Fitting a nanobody to a helical patch on a bacterial HI0074 protein

A surface that mixes charged and greasy side chains poses a chemical problem: a binder must cover the hydrocarbon without stranding the charges away from water or hydrogen-bonding partners. The largely helical site considered here, on a bacterial nucleotidyltransferase substrate binding protein of the HI0074 family, is such a surface. All structures and outcomes below are computed, and none is measured.

Target sequence: MTTPINTDHLQNTLRALETAYSMYQRAVEEQEPTTQEVLRMAIIKGFELAQEVSFRLIRRRLRDFGYGIRRLEATPVRELLRLAAQHSLLSIPEVERWFTYRDNRNSTAHDYGDAFVQQTLTLLPDFIRDAYALAERLRTGKTIVEDDL

Starting nanobody: QVQLVESGGGLVQTGGSLRLSCAASGRTSSLKIMGWFRQAPGKEREFVSSIMWSSGITFYANSVKGRFTISRDNAKNTVYLQMNSLKAEDTAVYYCAATPSYGSSGHYSGSADYWGQGTQVTVSS

The two are predicted to dock like this:
């Protein structure tokens, strides 16, 4: 019944994001400003990319529940996340955090100041954890009820 | 497979400190997350702290933030929990846990694949 979903691209993106975050923390400690700037850009791009891949894979999984492809493609991200919760791909607390991730991403597209970068860095550990958890559910076809109980 | 051995528990007064260790052996290269859970008598096991193996990213339960610090020693395949400003409610058996996967429960419930035997921490007033 569950459509096979390849999550390798998402997991590779998350692994790269983890590496960039770790390197950024070190560059701050070592007071290397050029390295910090390069890694900030990599982190912002990786955060945006991992979200896009996640939403695409959620849309693909939701096809298993009878939603038409055109309907899913036309569904805005916030509603997509609510649909994911209805089918136990995300918990309600996770959806609230994904709203925050999505909102920060939109702000990111229009604001590259220090406050923006710091907000992204603040969200990143929770985002990485949540995105890995989602990737595993998508890969295995398991839902939160099966996984959480 | 993976074996986890905890140490460092004991009796300490309120406000005191303890450092727990968890040594991992066996097929440790596949592990993604290591961490600590605790269980007080008559209560459900609860998440305390975890660390992502590759990045060093850490997570803490709200009840221990600012007081506990998780760290790791890559060369020894060992995870540490530094517990400061201990309170009576920190009294519990502390379990080391590890998982090769990032499943949703690995950070917040008892769904880890590997568990240690536990070490008792008792905080007396």
């Amino acid at each position: 019944m569950t459509t096979p979903i390849n999550t390798d691209h998402l997991q590779n993106t998350l692994r790269a994001l983890e590496t960039a975050y770790s390197m950024y923390q070190r560059a701050v400690e070592e007071q290397e400003p050029t390295t910090q700037e390069v890694l900030r850009m990599a982190i912002i791009k990786g955060f945006e990319l991992a979200q896009e891949v996640s939403f695409r894979l959620i849309r693909r999984r939701l096809r298993d529940f009878g939603y038409g492809i055109r309907r899913l493609e036309a569904t805005p991200v916030r509603e997509l996340l609510r649909l994911a919760a209805q089918h136990s791909l995300l918990s309600i607390p996770e959806v609230e955090r994904w709203f925050t991730y999505r909102d920060n991403r939109n702000s990111t597209a229009h604001d590259y100041g220090d406050a923006f970068v710091q907000q992204t860095l603040t969200l990143l550990p929770d985002f990485i954890r949540d995105a890995y958890a989602l990737a595993e559910r998508l890969r295995t076809g398991k839902t939160i009820v099966e996984d959480d109980l | 497979q993976v074996q986890l051995v905890e140490s460092g528990g004991g009796l300490v007064q309120t406000g005191g400190s303890l450092r727990l260790s968890c040594a991992a052996s066996g097929r440790t290269s596949s592990l993604k997350i290591m961490g600590w859970f605790r269980q007080a008598p008559g209560k459900e096991r609860e998440f305390v702290s975890s660390i992502m193996w590759s990045s060093g990213i850490t997570f803490y339960a709200n009840s221990v933030k600012g007081r506990f610090t998780i760290s790791r020693d890559n060369a020894k395949n060992t995870v540490y929990l530094q517990m400061n400003s201990l309170k009576a409610e920190d009294t519990a058996v502390y379990y080391c846990a590890a998982t090769p996967s990032y499943g949703s429960s690995g950070h917040y419930s008892g769904s880890a694949d590997y568990w240690g035997q536990g070490t008792q921490v008792t905080v007396s007033s």

Numbering runs sequentially along each chain, rather than by an antibody scheme. At the start, the nanobody's CDR2 loop lies against the target's Glu18, Tyr21, Pro125, Ile128 and Arg129, while CDR3 reaches Arg129, Tyr132 and Asp147. Every replacement is in the nanobody, and each variant is built from and compared with the incumbent, the best design so far.

S55D, in CDR2, ranks far worse than the starting design. Ser55 packs against the target's Glu18 and hydrogen-bonds to it, whereas the variant has no reliable pose. Aspartate would set one carboxylate beside another, plausibly turning a hydrogen bond into repulsion.

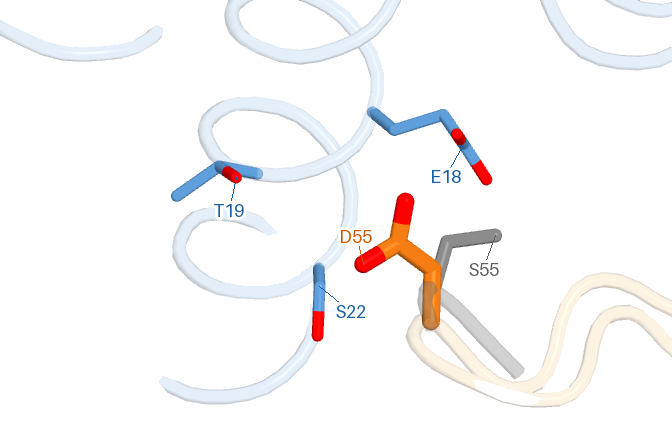
S55D laid onto the starting pose near Glu18, Thr19 and Ser22, with the old side chain gray, the new one orange and target residues blue. These views use one predicted model apiece and draw its polar contacts as dashes; the discussion ignores those that don't recur across predictions.

K32P+S101F+S104D is predicted to bind much worse. Lys32 in CDR1 sits near the target's like-charged Arg15; in CDR3, Ser101 grazes Glu136 and Ser104 hydrogen-bonds to Asp147. Aspartate at 104 might repel that partner, but with three replacements and no dependable complex, the cause stays open.

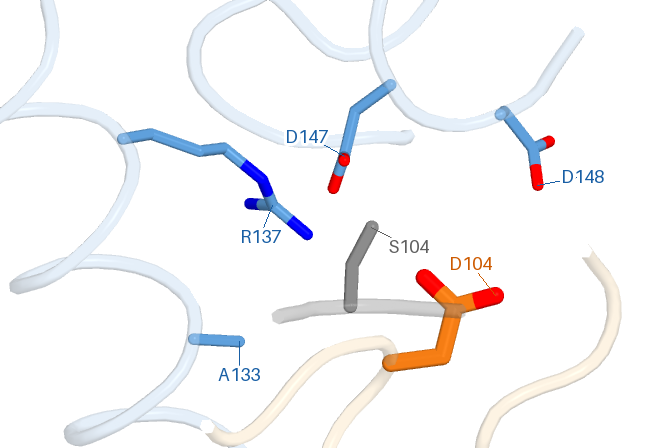
S104D overlaid on the starting pose, beside the target's Ala133, Arg137, Asp147 and Asp148.

I33V leaves the ranking about the same, and the starting design stays. Neither side chain makes steady contact with the target from this CDR1 position, so trimming a methyl group probably matters little.

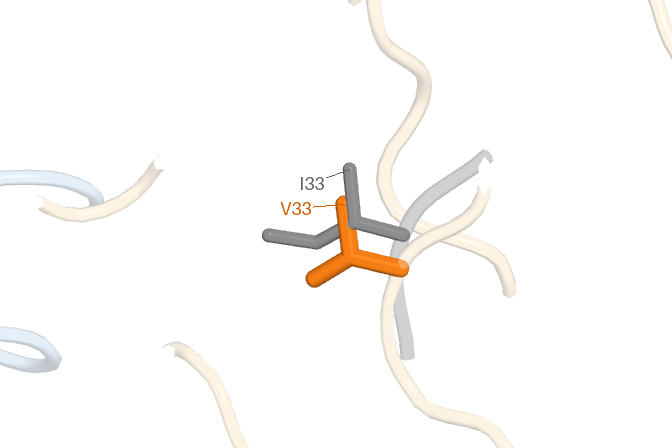
I33V, with no target residue close enough to draw.

With F59G+S104P, the design ranks far worse and its placement becomes uncertain. Glycine removes the CDR2 ring that rests on the target's Pro125 and Arg129. Proline removes the serine that bonds to Asp147 and restricts the CDR3 backbone. Either could be responsible.

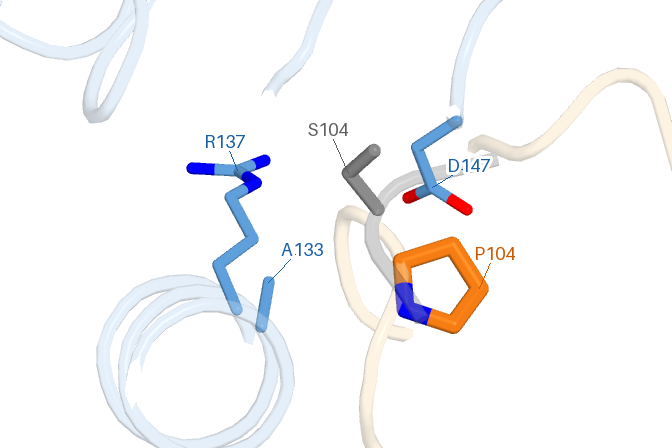
S104P superimposed on the starting pose, near the target's Ala133, Arg137 and Asp147.

M52Y+S54N, both in CDR2, is predicted to bind better and becomes the incumbent. Met52 lies against the target's Ile128 and Arg129, while Tyr52 packs on Tyr132 instead. Position 54 goes from brushing Glu18 to no steady contact, and the nanobody's Tyr108 stops packing on Arg129. The meeting of two aromatic rings is an attractive explanation, although the pair's effects are not separated.

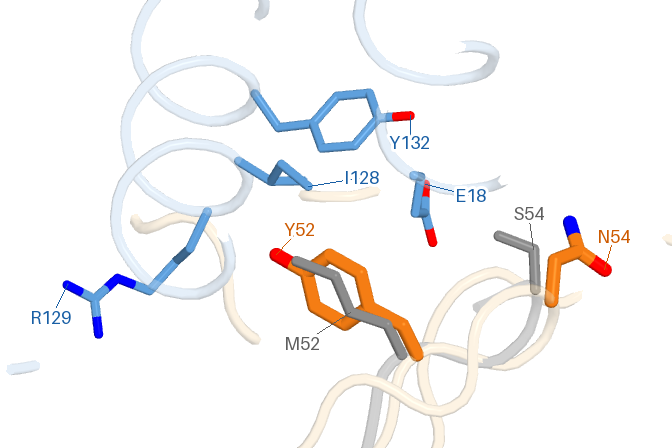
M52Y and S54N with the target's Glu18, Ile128, Arg129 and Tyr132.

Y108L, in CDR3, ranks better and is carried forward. Neither the incumbent's tyrosine nor the leucine steadily touches the target, so the effect appears indirect. The nanobody's Tyr52 and Ile57 both gain packing on the target's Ile128, though Ser55 loses a backbone hydrogen bond to Ser22 and Lys32 comes close to Arg15 again. The smaller side chain may let the loops settle more snugly around that exposed hydrocarbon.

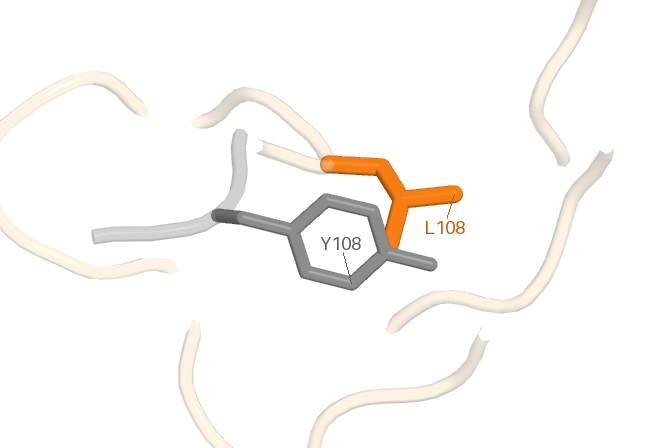
Y108L, with no target residue within drawing range.

For Y52D+Y102V, predicted binding is far worse. In the incumbent, Tyr52 covers the target's Ile128 and Arg129, while Tyr102 in CDR3 packs on Tyr132 and hydrogen-bonds to Glu18. The variant yields no trustworthy pose. Aspartate is a poor cover for hydrocarbon and valine has no hydroxyl to offer, so both may contribute.

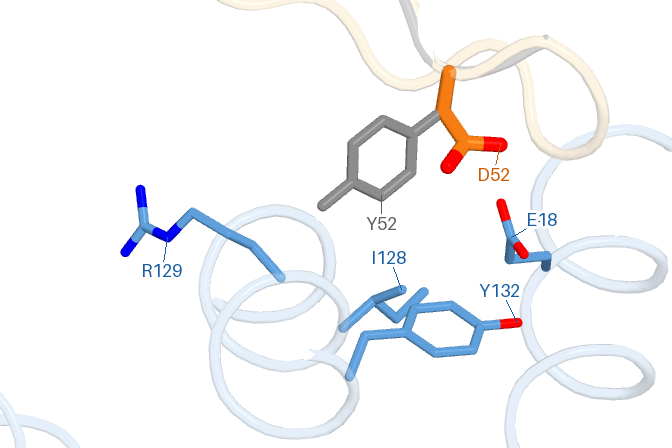
Y52D placed on the incumbent's pose among the target's Glu18, Ile128, Arg129 and Tyr132.

S55L+S109Y also ranks much worse, with no settled binding mode. Ser109 in CDR3 has no steady target contact, but Ser55 bonds to Glu18. Leucine would put a bulkier, nonpolar group against that carboxylate, making it the likelier culprit, though tyrosine could disturb CDR3.

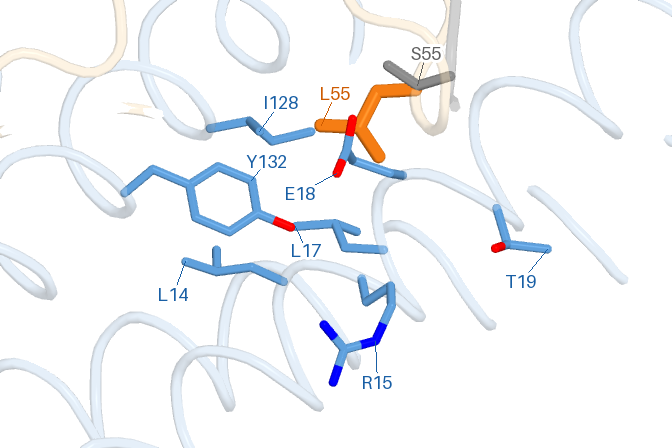
S55L overlaid on the incumbent's pose, near the target's Arg15, Glu18, Ile128 and Tyr132.

S55H is predicted to bind far worse, and no convincing complex emerges. Histidine can donate a hydrogen bond, yet it does not stand in for serine at the target's Glu18. Taken with the aspartate and leucine variants, this suggests that the position needs a donor that is also small.

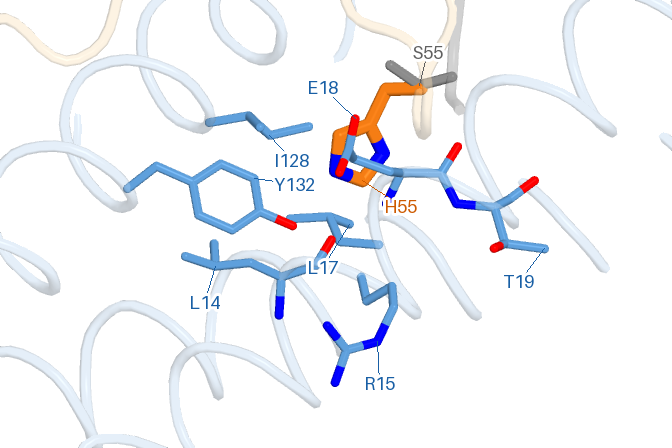
S55H laid onto the incumbent's pose, near the target's Leu14, Glu18, Thr19 and Tyr132.

Y102L+S105E, in CDR3, ranks far worse. Leu102 still packs on the target's Tyr132 but cannot hydrogen-bond to Glu18. Ser105 grazes Arg129, Ala133 and Arg137, and glutamate there only grazes the first two, forming no salt bridge. The pose shifts: the nanobody's Tyr52 and His107 lose their packing on Arg129, and Ile57 comes off Ile128. The missing hydroxyl may have helped hold the loops in register, although glutamate could also drive the movement.

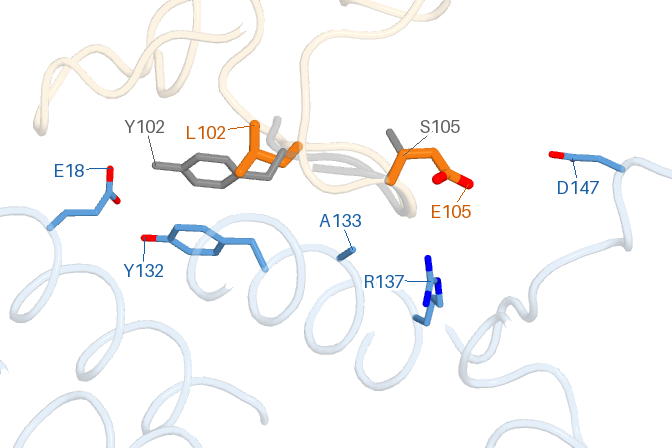
Y102L and S105E with the target's Glu18, Tyr132, Ala133, Arg137 and Asp147.

S55H+S104Q is predicted to bind much worse, leaving the pose unresolved. It alters both the serine at the target's Glu18 and Ser104, whose backbone now hydrogen-bonds to Arg137. Since S55H alone does similar damage, little can be inferred about glutamine.

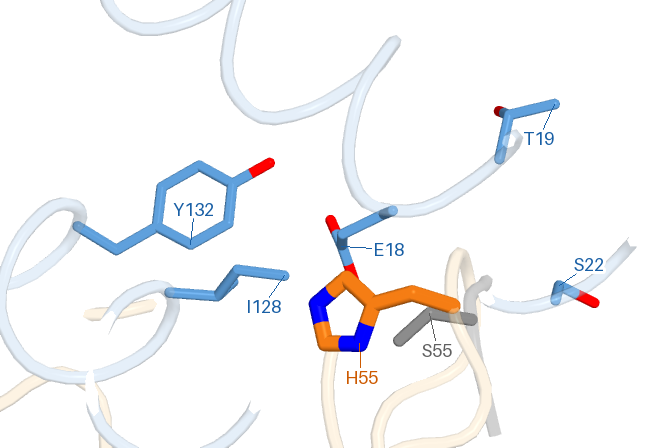
S55H superimposed on the incumbent's pose, beside the target's Glu18, Ser22, Ile128 and Tyr132.

G103N+S104Y+G110L, all in CDR3, ranks far worse and cannot be placed reliably. Gly103 skims the target's Tyr132, Ala133 and Glu136, Ser104 bonds through its backbone to Arg137, and Gly110 has no steady contact. All three replacements add bulk, and losing glycines restricts backbone angles, so the loop may no longer fit against the helix.

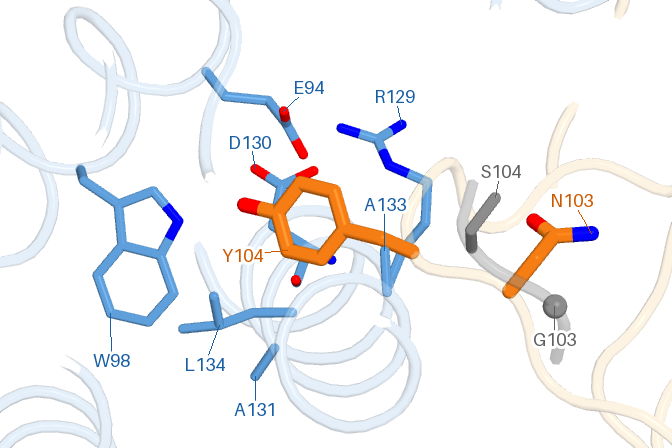
S104Y and G103N overlaid on the incumbent's pose, near the target's Trp98, Arg129, Ala133 and Leu134.

N54K gives much worse predicted binding. Asn54 lightly touches the target's Glu18 and Ser22; lysine instead brushes Arg15, Thr19 and Ser22, without pairing with the glutamate. A positive charge near Arg15 may be unwelcome, but such faint contacts do not fully explain so large a drop.

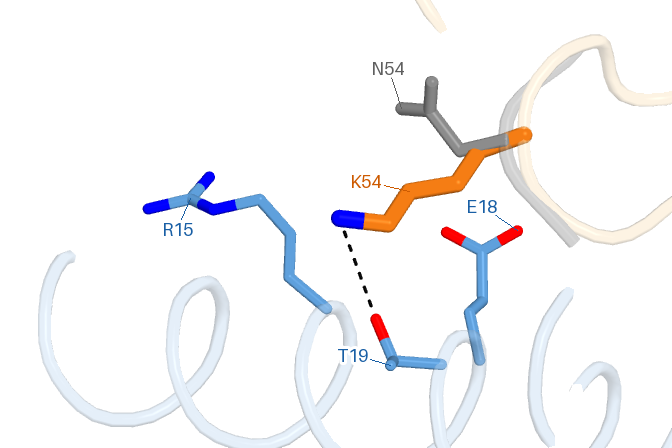
N54K beside the target's Arg15, Glu18 and Thr19.

Y52N ranks far worse. Where tyrosine packs on the target's Ile128 and Arg129, asparagine merely grazes Glu18, and the nanobody's Ile57 loses its contact with Ile128 too. This single replacement suggests that a short polar side chain cannot span the hydrocarbon surface, which includes the stem of the arginine.

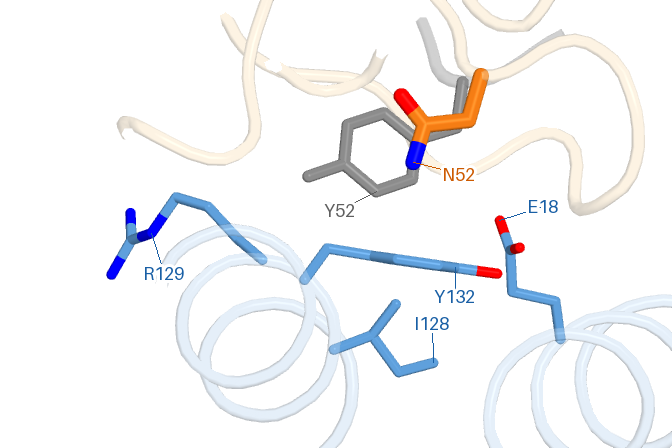
Y52N with the target's Glu18, Ile128, Arg129 and Tyr132.

Y52I+I57L is predicted to bind far worse, with no credible pose. The incumbent's Tyr52 covers Ile128 and Arg129 of the target, and Ile57 fits against Tyr21, Pro125 and Ile128. Both new residues are hydrophobic, so greasiness alone seems insufficient. Isoleucine lacks the reach of tyrosine or methionine, and leucine branches at a different carbon from isoleucine.

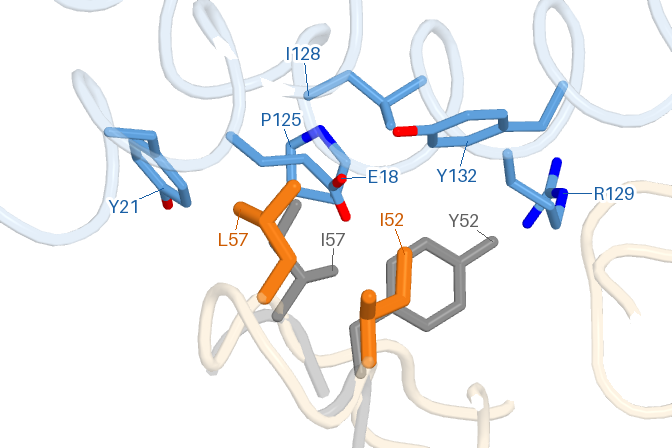
I57L and Y52I among the target's Tyr21, Pro125, Ile128, Arg129 and Tyr132.

N54K+I57Y+Y102P ranks much worse, again without a dependable complex. Lysine at 54 is already costly alone. In addition, tyrosine may crowd the space that Ile57 fills at the target's Tyr21, Pro125 and Ile128, and proline removes the side chain linking Glu18 and Tyr132.

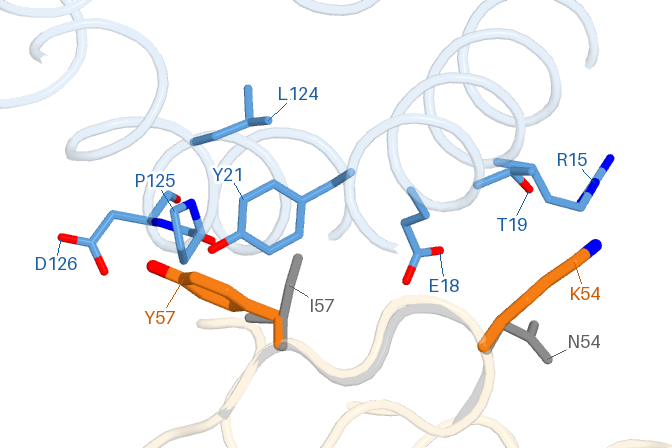
I57Y and N54K laid onto the incumbent's pose, near the target's Arg15, Glu18, Tyr21 and Pro125.

F59E+S104T+G110K is predicted to bind better and takes over as incumbent. Thr104 keeps the backbone hydrogen bond to the target's Arg137, adds packing on Arg137 and Lys142, and hydrogen-bonds to Asp148. Glu59 gives up phenylalanine's packing on Pro125 and Arg129 and only brushes the arginine, while position 110 still makes no steady contact. Threonine, which retains a hydroxyl and adds a methyl group, offers the most visible explanation, but it is never tested alone.

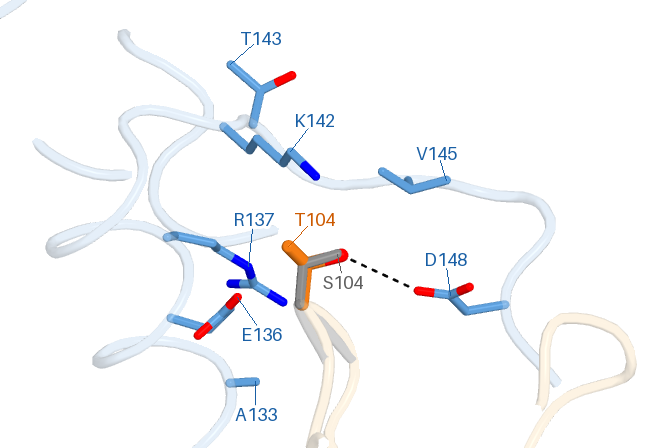
S104T with the target's Ala133, Arg137, Lys142, Val145 and Asp148.

This variant is the best overall, carrying M52Y+S54N+F59E+S104T+Y108L+G110K. It ranks far better than the start, and its interface is predicted with confidence.

Final nanobody: QVQLVESGGGLVQTGGSLRLSCAASGRTSSLKIMGWFRQAPGKEREFVSSIYWNSGITEYANSVKGRFTISRDNAKNTVYLQMNSLKAEDTAVYYCAATPSYGTSGHLSKSADYWGQGTQVTVSS

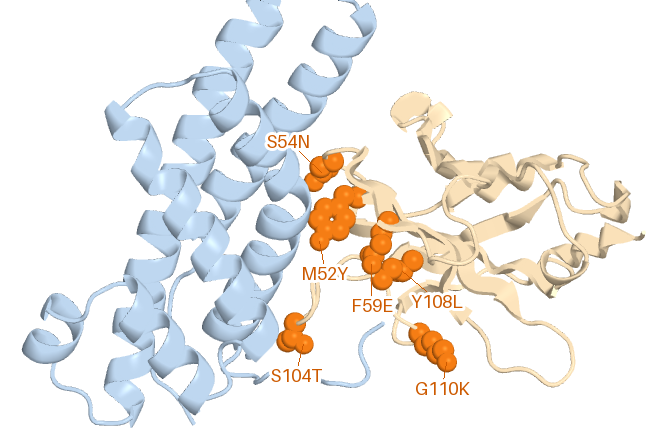
The final complex, with the target pale blue, the nanobody pale orange and side chains that differ from the start as orange spheres.

On this target, the predictions favor a well-shaped hydrophobic cover flanked by hydroxyl groups. The nanobody's Tyr52 spans the target's Ile128, Arg129 and Tyr132, Ile57 fits against Tyr21, Pro125 and Ile128, and His107 rests on Arg129. The target's Glu18 takes hydrogen bonds from a small serine at 55 and a tyrosine at 102, whose ring also meets Tyr132. At the other edge, a compact threonine at 104 engages Arg137, Lys142 and Asp148, with Ser105 also against Asp148. Away from direct contact, leucine is preferred to tyrosine at 108.

The predictions argue against acid or bulk at 55, lysine at 54 and short polar residues at 52. Replacing Ile57 or Tyr102, or crowding 103 and 104, also looks risky, though that evidence comes only from combined replacements.